Variants of a minibinder against a Pediococcus metallo-endopeptidase

The target was an ImmA/IrrE family metallo-endopeptidase from Pediococcus.

Target sequence: MDNLMTFLRDYAFSNQIGYQFDSIRKPDQAPKSDFSLRVVFMNNNWKNPNEIPFQFAHEISHILNGDSGSNNFCASSIYIKEEYAANKRATEILLEYCDLNNLAYFDSVKFMLAFGIPLKVGYVVDEVFKEHFGVQYSESYCEM

Starting binder: SEEEIKKVASKISPDSENLLDLMAELFGLLLKKTGAIKSPKPNYDKEPWEKASEIFQKIMKEKQ

Here is the predicted structure of the unmutated complex.
């Protein structure tokens, strides 16, 4: 845990991304990025502490992807794409951590459990693992 | 702009409606005060950034 958070803080700072961890917020208040400052505000009181490293990687990824939320024409479609991309990059950042620390690759479920990744993100993690390991299943993004 | 910092900090409480906006405003002012932001493009020097972060964290602890 300390090694992972140190890696993520260094990763953010090396990309000119600032961060602040606070304990003033309530346990149900999610982290947030300020894009003009390039700063991530993390909640140390988050109700599920195991999720905090992935939340941090996710917010860093929003800033790296340039997600400002400024496109009003396709707001719901843009939101879905931005969240997918942020989850994808966050997963890739965590895989980089694994590589640098000689951690054995898990199947996607074990990886998600180890890094506090919410189940609703599983489809993104599966796609990253398929791309990384060369096994590919096409999924129609037109499915409901 | 210590007066601005004091004004923004006084608005911060756990129940503030726009808490994250106030926190961002406060930290932005601290970054300018310490010299961590000197140009139109942010380029964080580690020492001034760490000073701003220390002051920010002290203020947040007082508000808990």
């Amino acid at each position: 845990m300390d090694n992972l958070m140190t890696f993520l803080r260094d990763y953010a700072f090396s990309n000119q991304i600032g961060y602040q961890f606070d304990s003033i917020r309530k346990p149900d208040q999610a982290p947030k990025s300020d894009f003009s400052l390039r700063v991530v505000f993390m909640n140390n009181n988050w109700k599920n502490p195991n999720e905090i490293p992935f939340q941090f990687a996710h917010e860093i990824s929003h800033i790296l992807n340039g997600d400002s939320g400024s496109n009003n024409f396709c707001a719901s479609s843009i939101y879905i794409k931005e969240e997918y991309a942020a989850n994808k990059r966050a997963t890739e950042i965590l895989l980089e951590y694994c590589d640098l620390n000689n951690l054995a690759y898990f199947d996607s479920v074990k990886f998600m459990l180890a890094f506090g990744i919410p189940l609703k993100v599983g489809y993104v993690v599966d796609e990253v693992f398929k791309e990384h390991f060369g096994v590919q299943y096409s999924e129609s993004y037109c499915e409901m | 702009s210590e007066e601005e910092i004091k004004k923004v900090a006084s608005k911060i409480s756990p129940d503030s409606e726009n808490l994250l906006d106030l926190m961002a405003e406060l930290f932005g002012l601290l970054l300018k005060k310490t010299g961590a932001i000197k140009s139109p493009k942010p380029n964080y020097d580690k020492e001034p950034w760490e000073k701003a972060s220390e002051i920010f964290q002290k203020i947040m602890k007082e508000k808990q």

All structures and binding outcomes here were computational predictions, and none was measured.

Round 1 changed alanine 24 to leucine in the binder's second helix, where the alanine rested against target Asp34 and Phe41. Predicted binding was essentially unchanged, and the starting design remained the parent. Leucine kept those contacts and reached target Leu37, while binder Met23 and Gln64 picked up target Ile24. The site apparently had room for a larger side chain, but the added contact brought no clear benefit.

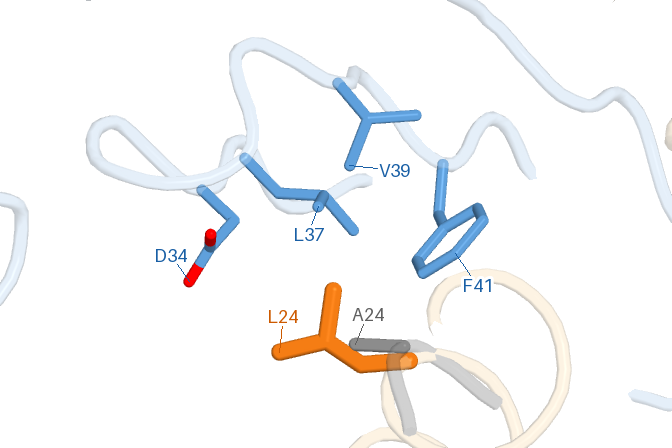
Alanine 24 to leucine, with the old side chain in gray, the new one in orange, and target Asp34, Leu37, Val39 and Phe41 in blue. Only one of the repeated predictions is pictured each time, with dashes for its possible hydrogen bonds; a bond that most other predictions lack is treated as absent in the text.

Round 2 changed tryptophan 49 to tyrosine in the third helix. The tryptophan lay against target Phe13, Gly18 and Tyr19. Predicted affinity increased, and this variant became the parent. Tyrosine still covered Phe13 and Gly18, and it formed a hydrogen bond to the backbone of Tyr19. Its ring probably preserved the packing while its hydroxyl satisfied a polar group on the target strand.

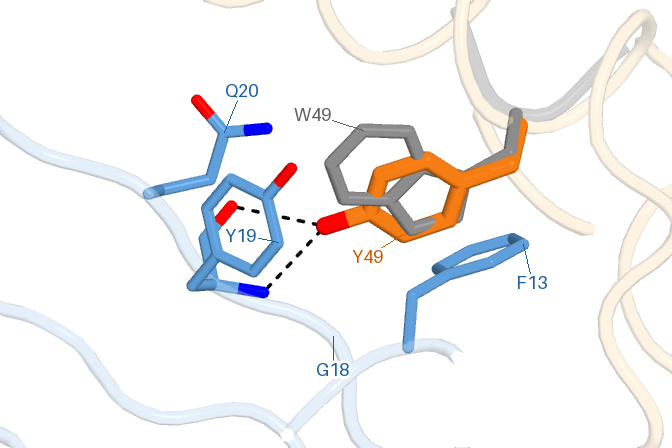
Tryptophan 49 to tyrosine, beside target Phe13, Gly18, Tyr19 and Gln20.

In round 3 the edit was leucine 19 to alanine, at a second-helix position that touched Ile24 in a target loop. The result was a predicted loss. Alanine made no lasting contact with the target. Binder Pro14 also lost target Ile24, and contact with target Arg25 passed from binder Leu20 to Met23. A methyl group was probably too short to support the hydrophobic packing against this loop.

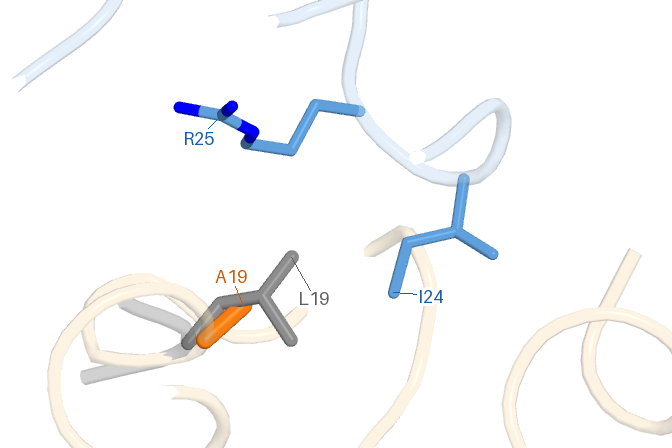
Leucine 19 to alanine, with target Ile24 and Arg25.

Round 4 changed proline 42 to valine in a binder loop, where the proline met target Leu37 and Arg38. The edit was predicted to be harmless, but it offered no advantage and was not kept. Valine touched only Arg38, suggesting that neither the rigid proline ring nor its contact with Leu37 was essential.

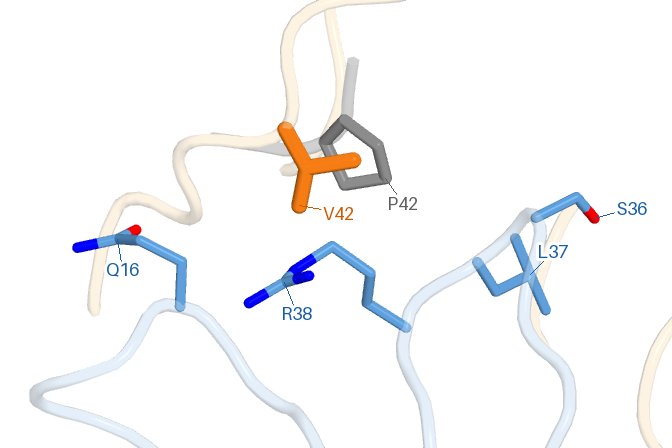
Proline 42 to valine, near target Gln16, Ser36, Leu37 and Arg38.

Round 5 combined lysine 41 to arginine with aspartate 45 to lysine in the same loop. Lys41 had no persistent partner on the target, and Asp45 only grazed target Phe13. Predicted binding stayed about level, and the parent was retained. Arg41 likewise found no partner, and Lys45 grazed Phe13. Both positions seemed peripheral, which would explain why even a charge reversal was tolerated.

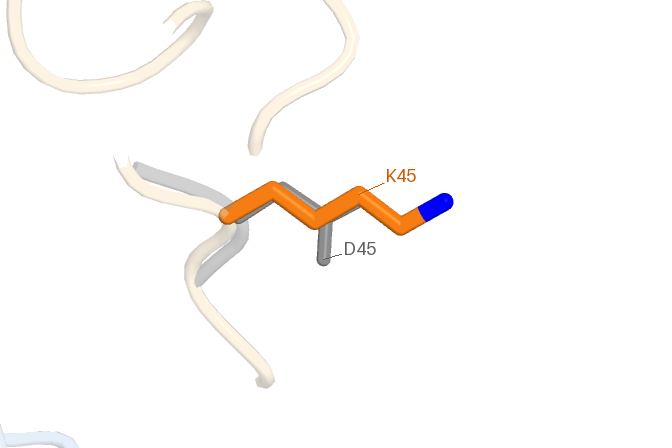
Aspartate 45 to lysine, with no target residue near enough to be drawn.

Round 6 changed tyrosine 49 to lysine. The tyrosine covered target Phe13 and Gly18 and bonded to the backbone of Tyr19. Predicted affinity decreased sharply, and the variant could not be placed reliably on the target. A flexible, charged chain was probably a poor substitute for a flat ring that combined packing with a well-placed hydroxyl.

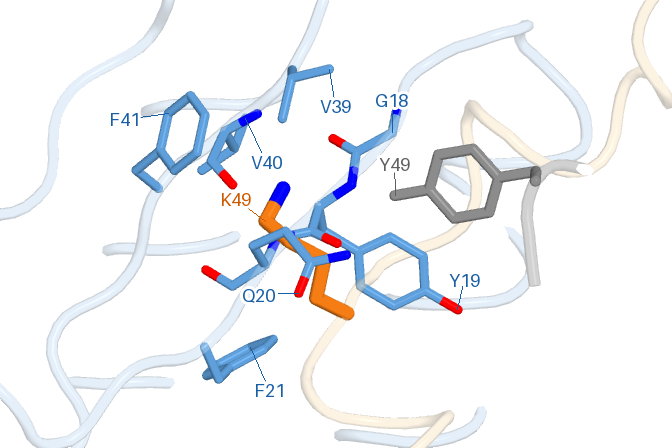
Tyrosine 49 to lysine, laid onto the parent's pose, with target Gly18 to Phe21 and Val39 to Phe41.

Round 7 tested phenylalanine 27 to glutamate in the second helix, where the ring sat against Gln20, Val39 and Phe41 on the target's strands. This variant was expected to be a much weaker binder. No dependable bound arrangement emerged. The likely cause was the loss of a large hydrophobic ring, compounded by the cost of burying a charge against a mostly nonpolar patch.

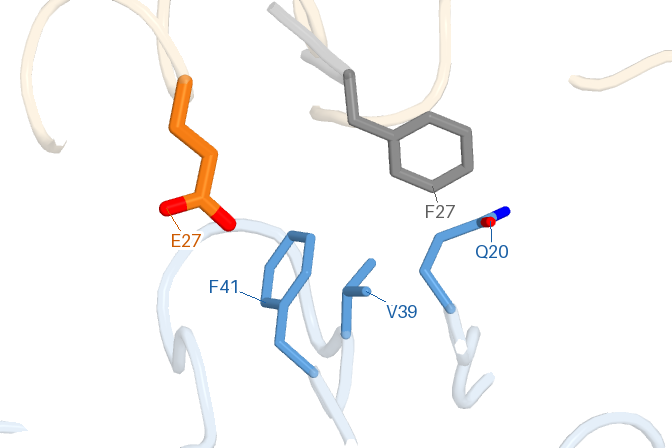
Phenylalanine 27 to glutamate, laid onto the parent's pose, with target Gln20, Val39 and Phe41.

Round 8 changed phenylalanine 27 to valine, again replacing the ring that met target Gln20, Val39 and Phe41. The predicted loss was large. The binder adopted a different pose, with Val27 against target Val109 and Leu119. Hydrophobicity alone seemed insufficient at the original site, which probably needed the reach and broad face of the ring.

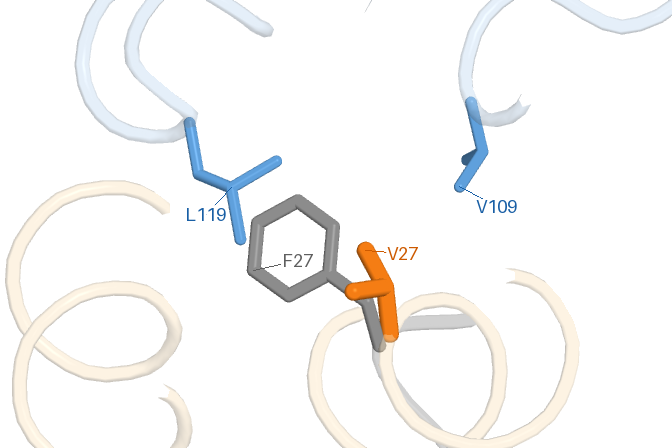
Phenylalanine 27 to valine, with the parent laid onto the variant's pose beside target Val109 and Leu119.

In round 9 the edit was alanine 24 to glycine, removing the methyl group that touched target Asp34 and Phe41. Predicted binding improved, and the variant became the parent, now carrying Gly24 and Tyr49. Glycine only brushed target Asp34, Leu37 and Phe41. The contacts did not explain the gain, and simple relief of crowding seemed unlikely because leucine had been tolerated here.

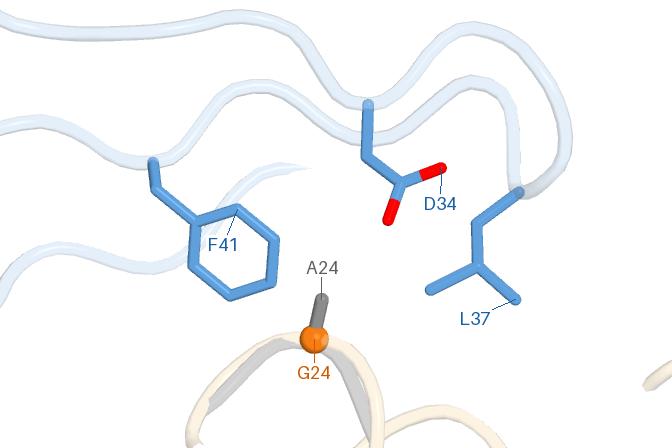
Alanine 24 to glycine, facing target Asp34, Leu37 and Phe41.

Round 10 changed tyrosine 49 to isoleucine, replacing the side chain that lay over target Phe13 and Gly18 and bonded to the Tyr19 backbone. Predicted binding was greatly reduced, and the binder's placement became uncertain. Isoleucine is hydrophobic but has neither a flat ring nor a side-chain hydrogen-bonding group. Taken with the tryptophan and lysine variants, this suggested a need for an aromatic residue.

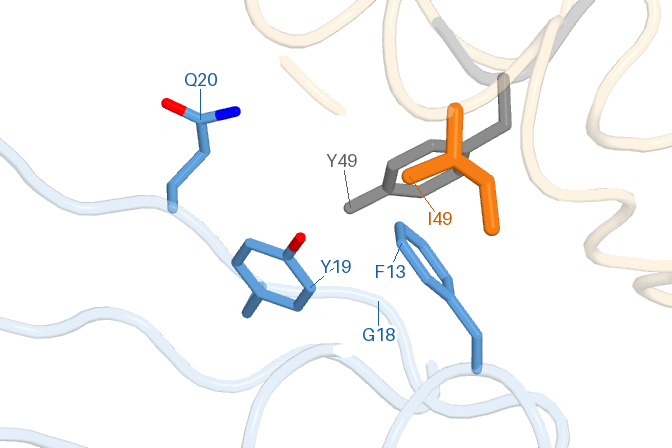
Tyrosine 49 to isoleucine, with target Phe13, Gly18, Tyr19 and Gln20.

Round 11 changed glutamine 57 to tyrosine in the third helix. The glutamine formed hydrogen bonds with target Gln20 and the backbone of Phe21. The edit was predicted to be harmful. Tyrosine held no stable target contact, and binder Gln64 lost target Ile24, although binder Asp15 gained a salt bridge to target Lys26. That bridge apparently could not make up for the amide's bonds to the strand.

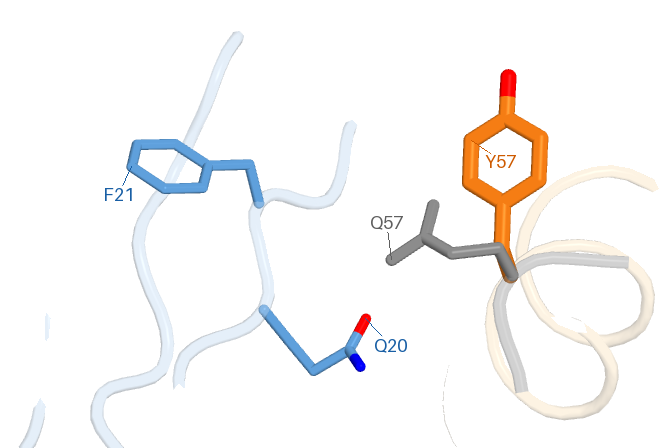
Glutamine 57 to tyrosine, beside target Gln20 and Phe21.

Round 12 tested phenylalanine 27 to threonine, at the position facing target Gln20, Val39 and Phe41. Predicted affinity fell steeply, and the model gave no trustworthy pose. Threonine is about the size of valine and more polar, so it probably also failed to cover the patch beneath the ring.

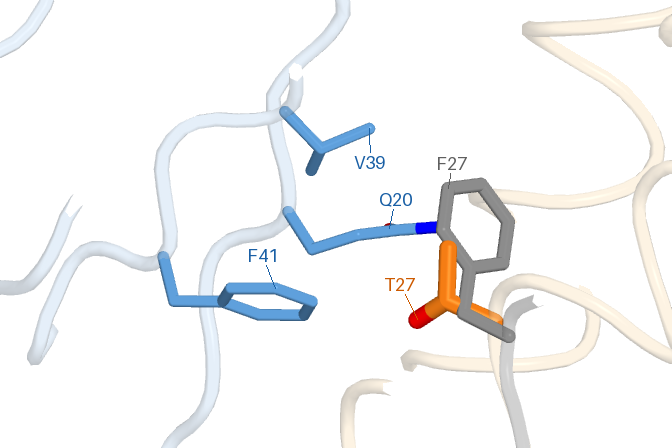
Phenylalanine 27 to threonine, with target Gln20, Val39 and Phe41.

Round 13 paired glycine 28 to valine with glutamine 57 to leucine. Gly28, in the second helix, scarcely reached target Leu37, while Gln57 bonded to target Gln20 and the Phe21 backbone. Together the edits gave a large predicted loss. Val28 rested against Leu37, and Leu57 met target Asp22 without the former hydrogen bonds. Among other shifts, binder Asp15 again paired with target Lys26 and binder Gln64 lost target Ile24. Losing the amide probably contributed, but its effect could not be separated from that of the added bulk at position 28.

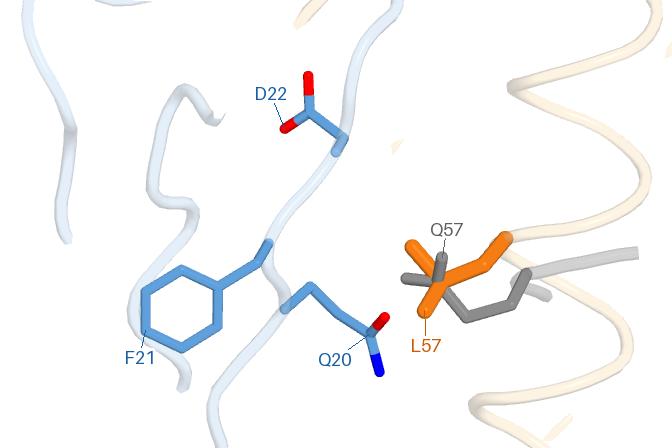
Glutamine 57 to leucine, near target Gln20, Phe21 and Asp22.

Round 14 changed leucine 20 to tryptophan in the second helix, where the leucine lay along target Arg25 and Lys32. The variant was expected to be a weaker binder. Tryptophan touched the same residues, so the contacts offered no clear explanation. Its bulky, rigid ring may have fitted less comfortably between them.

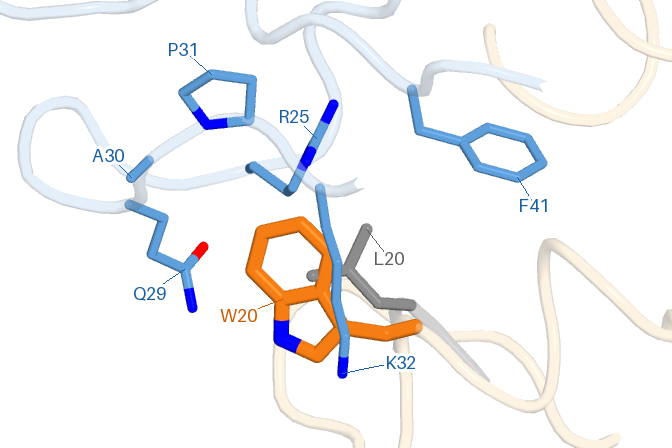
Leucine 20 to tryptophan, among target Arg25, Gln29, Ala30, Pro31, Lys32 and Phe41.

In round 15 the edit was leucine 19 to glutamate, replacing a side chain that leaned on target Ile24. Predicted binding was strongly reduced. Glutamate instead touched target Arg25 and formed a hydrogen bond to target Gln29, while binder Gln64 lost its contact with Ile24. As with alanine, giving up nonpolar packing on Ile24 seemed costly, and a new polar contact did not compensate.

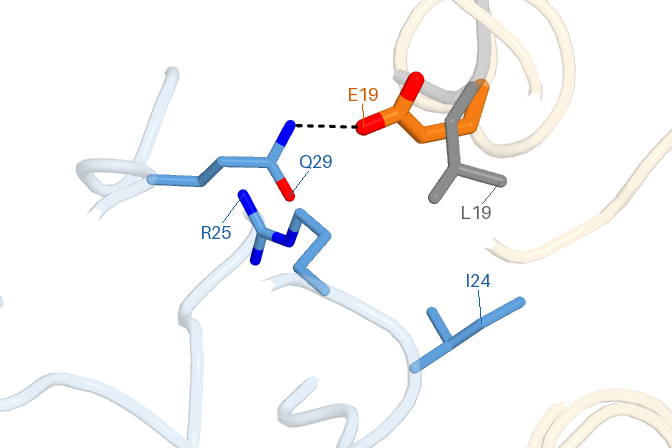
Leucine 19 to glutamate, with target Ile24, Arg25 and Gln29.

Round 16 combined glycine 24 to isoleucine with methionine 60 to leucine. Gly24 only brushed target Asp34, Leu37 and Phe41, and Met60, in the third helix, lightly touched target Ile24. The pair produced a predicted gain and was carried forward. The new isoleucine packed against Asp34 and Phe41, while Leu60 skimmed target Asp22 and Ile24. Binder Tyr49 added a hydrogen bond to target Gln20, binder Leu19 took over contact with target Arg25 from Leu20, and binder Met23 exchanged target Phe41 for Ile24. The interface may have settled into a better fit, but neither edit could be credited alone.

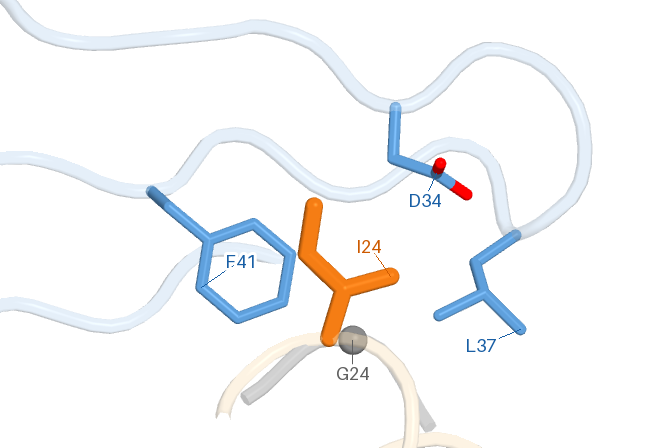
Glycine 24 to isoleucine, facing target Asp34, Leu37 and Phe41.

Round 17 paired leucine 19 to isoleucine with serine 53 to aspartate. Leu19 touched target Ile24 and Arg25, and Ser53, in the third helix, formed a hydrogen bond to target Gln20. The combination was predicted to be very harmful, and no reliable pose remained. Aspartate may have put a charge where only a small hydroxyl fitted, or isoleucine's branching may have disturbed packing on the loop. The two effects were not separated.

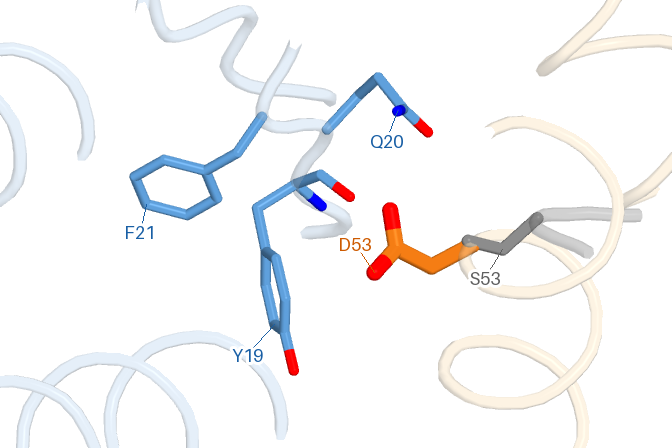
Serine 53 to aspartate, beside target Tyr19, Gln20 and Phe21.

The best design overall came from round 16. It differed from the start by alanine 24 to isoleucine, tryptophan 49 to tyrosine and methionine 60 to leucine. Its interface was modelled with confidence, and it was expected to be a much stronger binder than the starting design.

Final binder: SEEEIKKVASKISPDSENLLDLMIELFGLLLKKTGAIKSPKPNYDKEPYEKASEIFQKILKEKQ

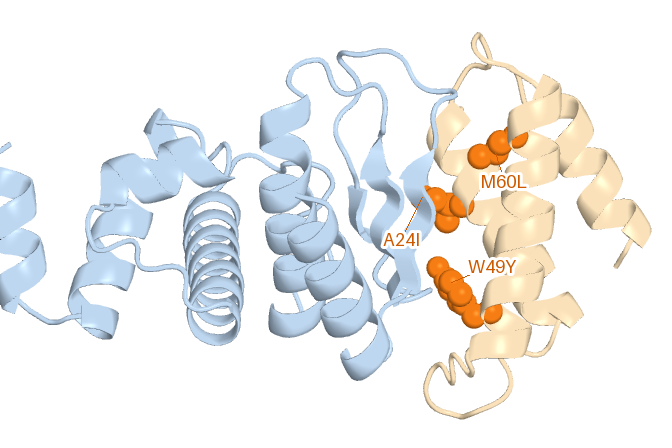
The whole final complex, with the target in pale blue, the binder in pale orange and the side chains that differ from the start as orange spheres.

Against this target, the predictions favored aromatic anchors on the strands. Binder Phe27 covered target Gln20, Val39 and Phe41, while binder Tyr49 lay on target Phe13 and Gly18 and bonded to Gln20 and the Tyr19 backbone. Tyrosine was preferred to tryptophan at position 49, and every nonaromatic replacement tried at either anchor gave a large predicted loss. Nearby, the favored design kept neutral polar side chains, Ser53 and Gln57, bonded to target Gln20, with Gln57 also reaching the Phe21 backbone. The case for serine rested on a paired edit.

Along the target loop holding Ile24 and Arg25, the predictions favored leucine at binder positions 19 and 20. Binder position 24 followed no simple size rule, and did best as isoleucine alongside Leu60. Binder Met23, Tyr44 and Phe56 also lined the interface but were never varied, while loop positions 41, 42 and 45 tolerated the edits tried. The predictions argued against shrinking or charging position 19, placing tryptophan at 20, removing either aromatic anchor, or trading the amide at 57 for a more hydrophobic side chain.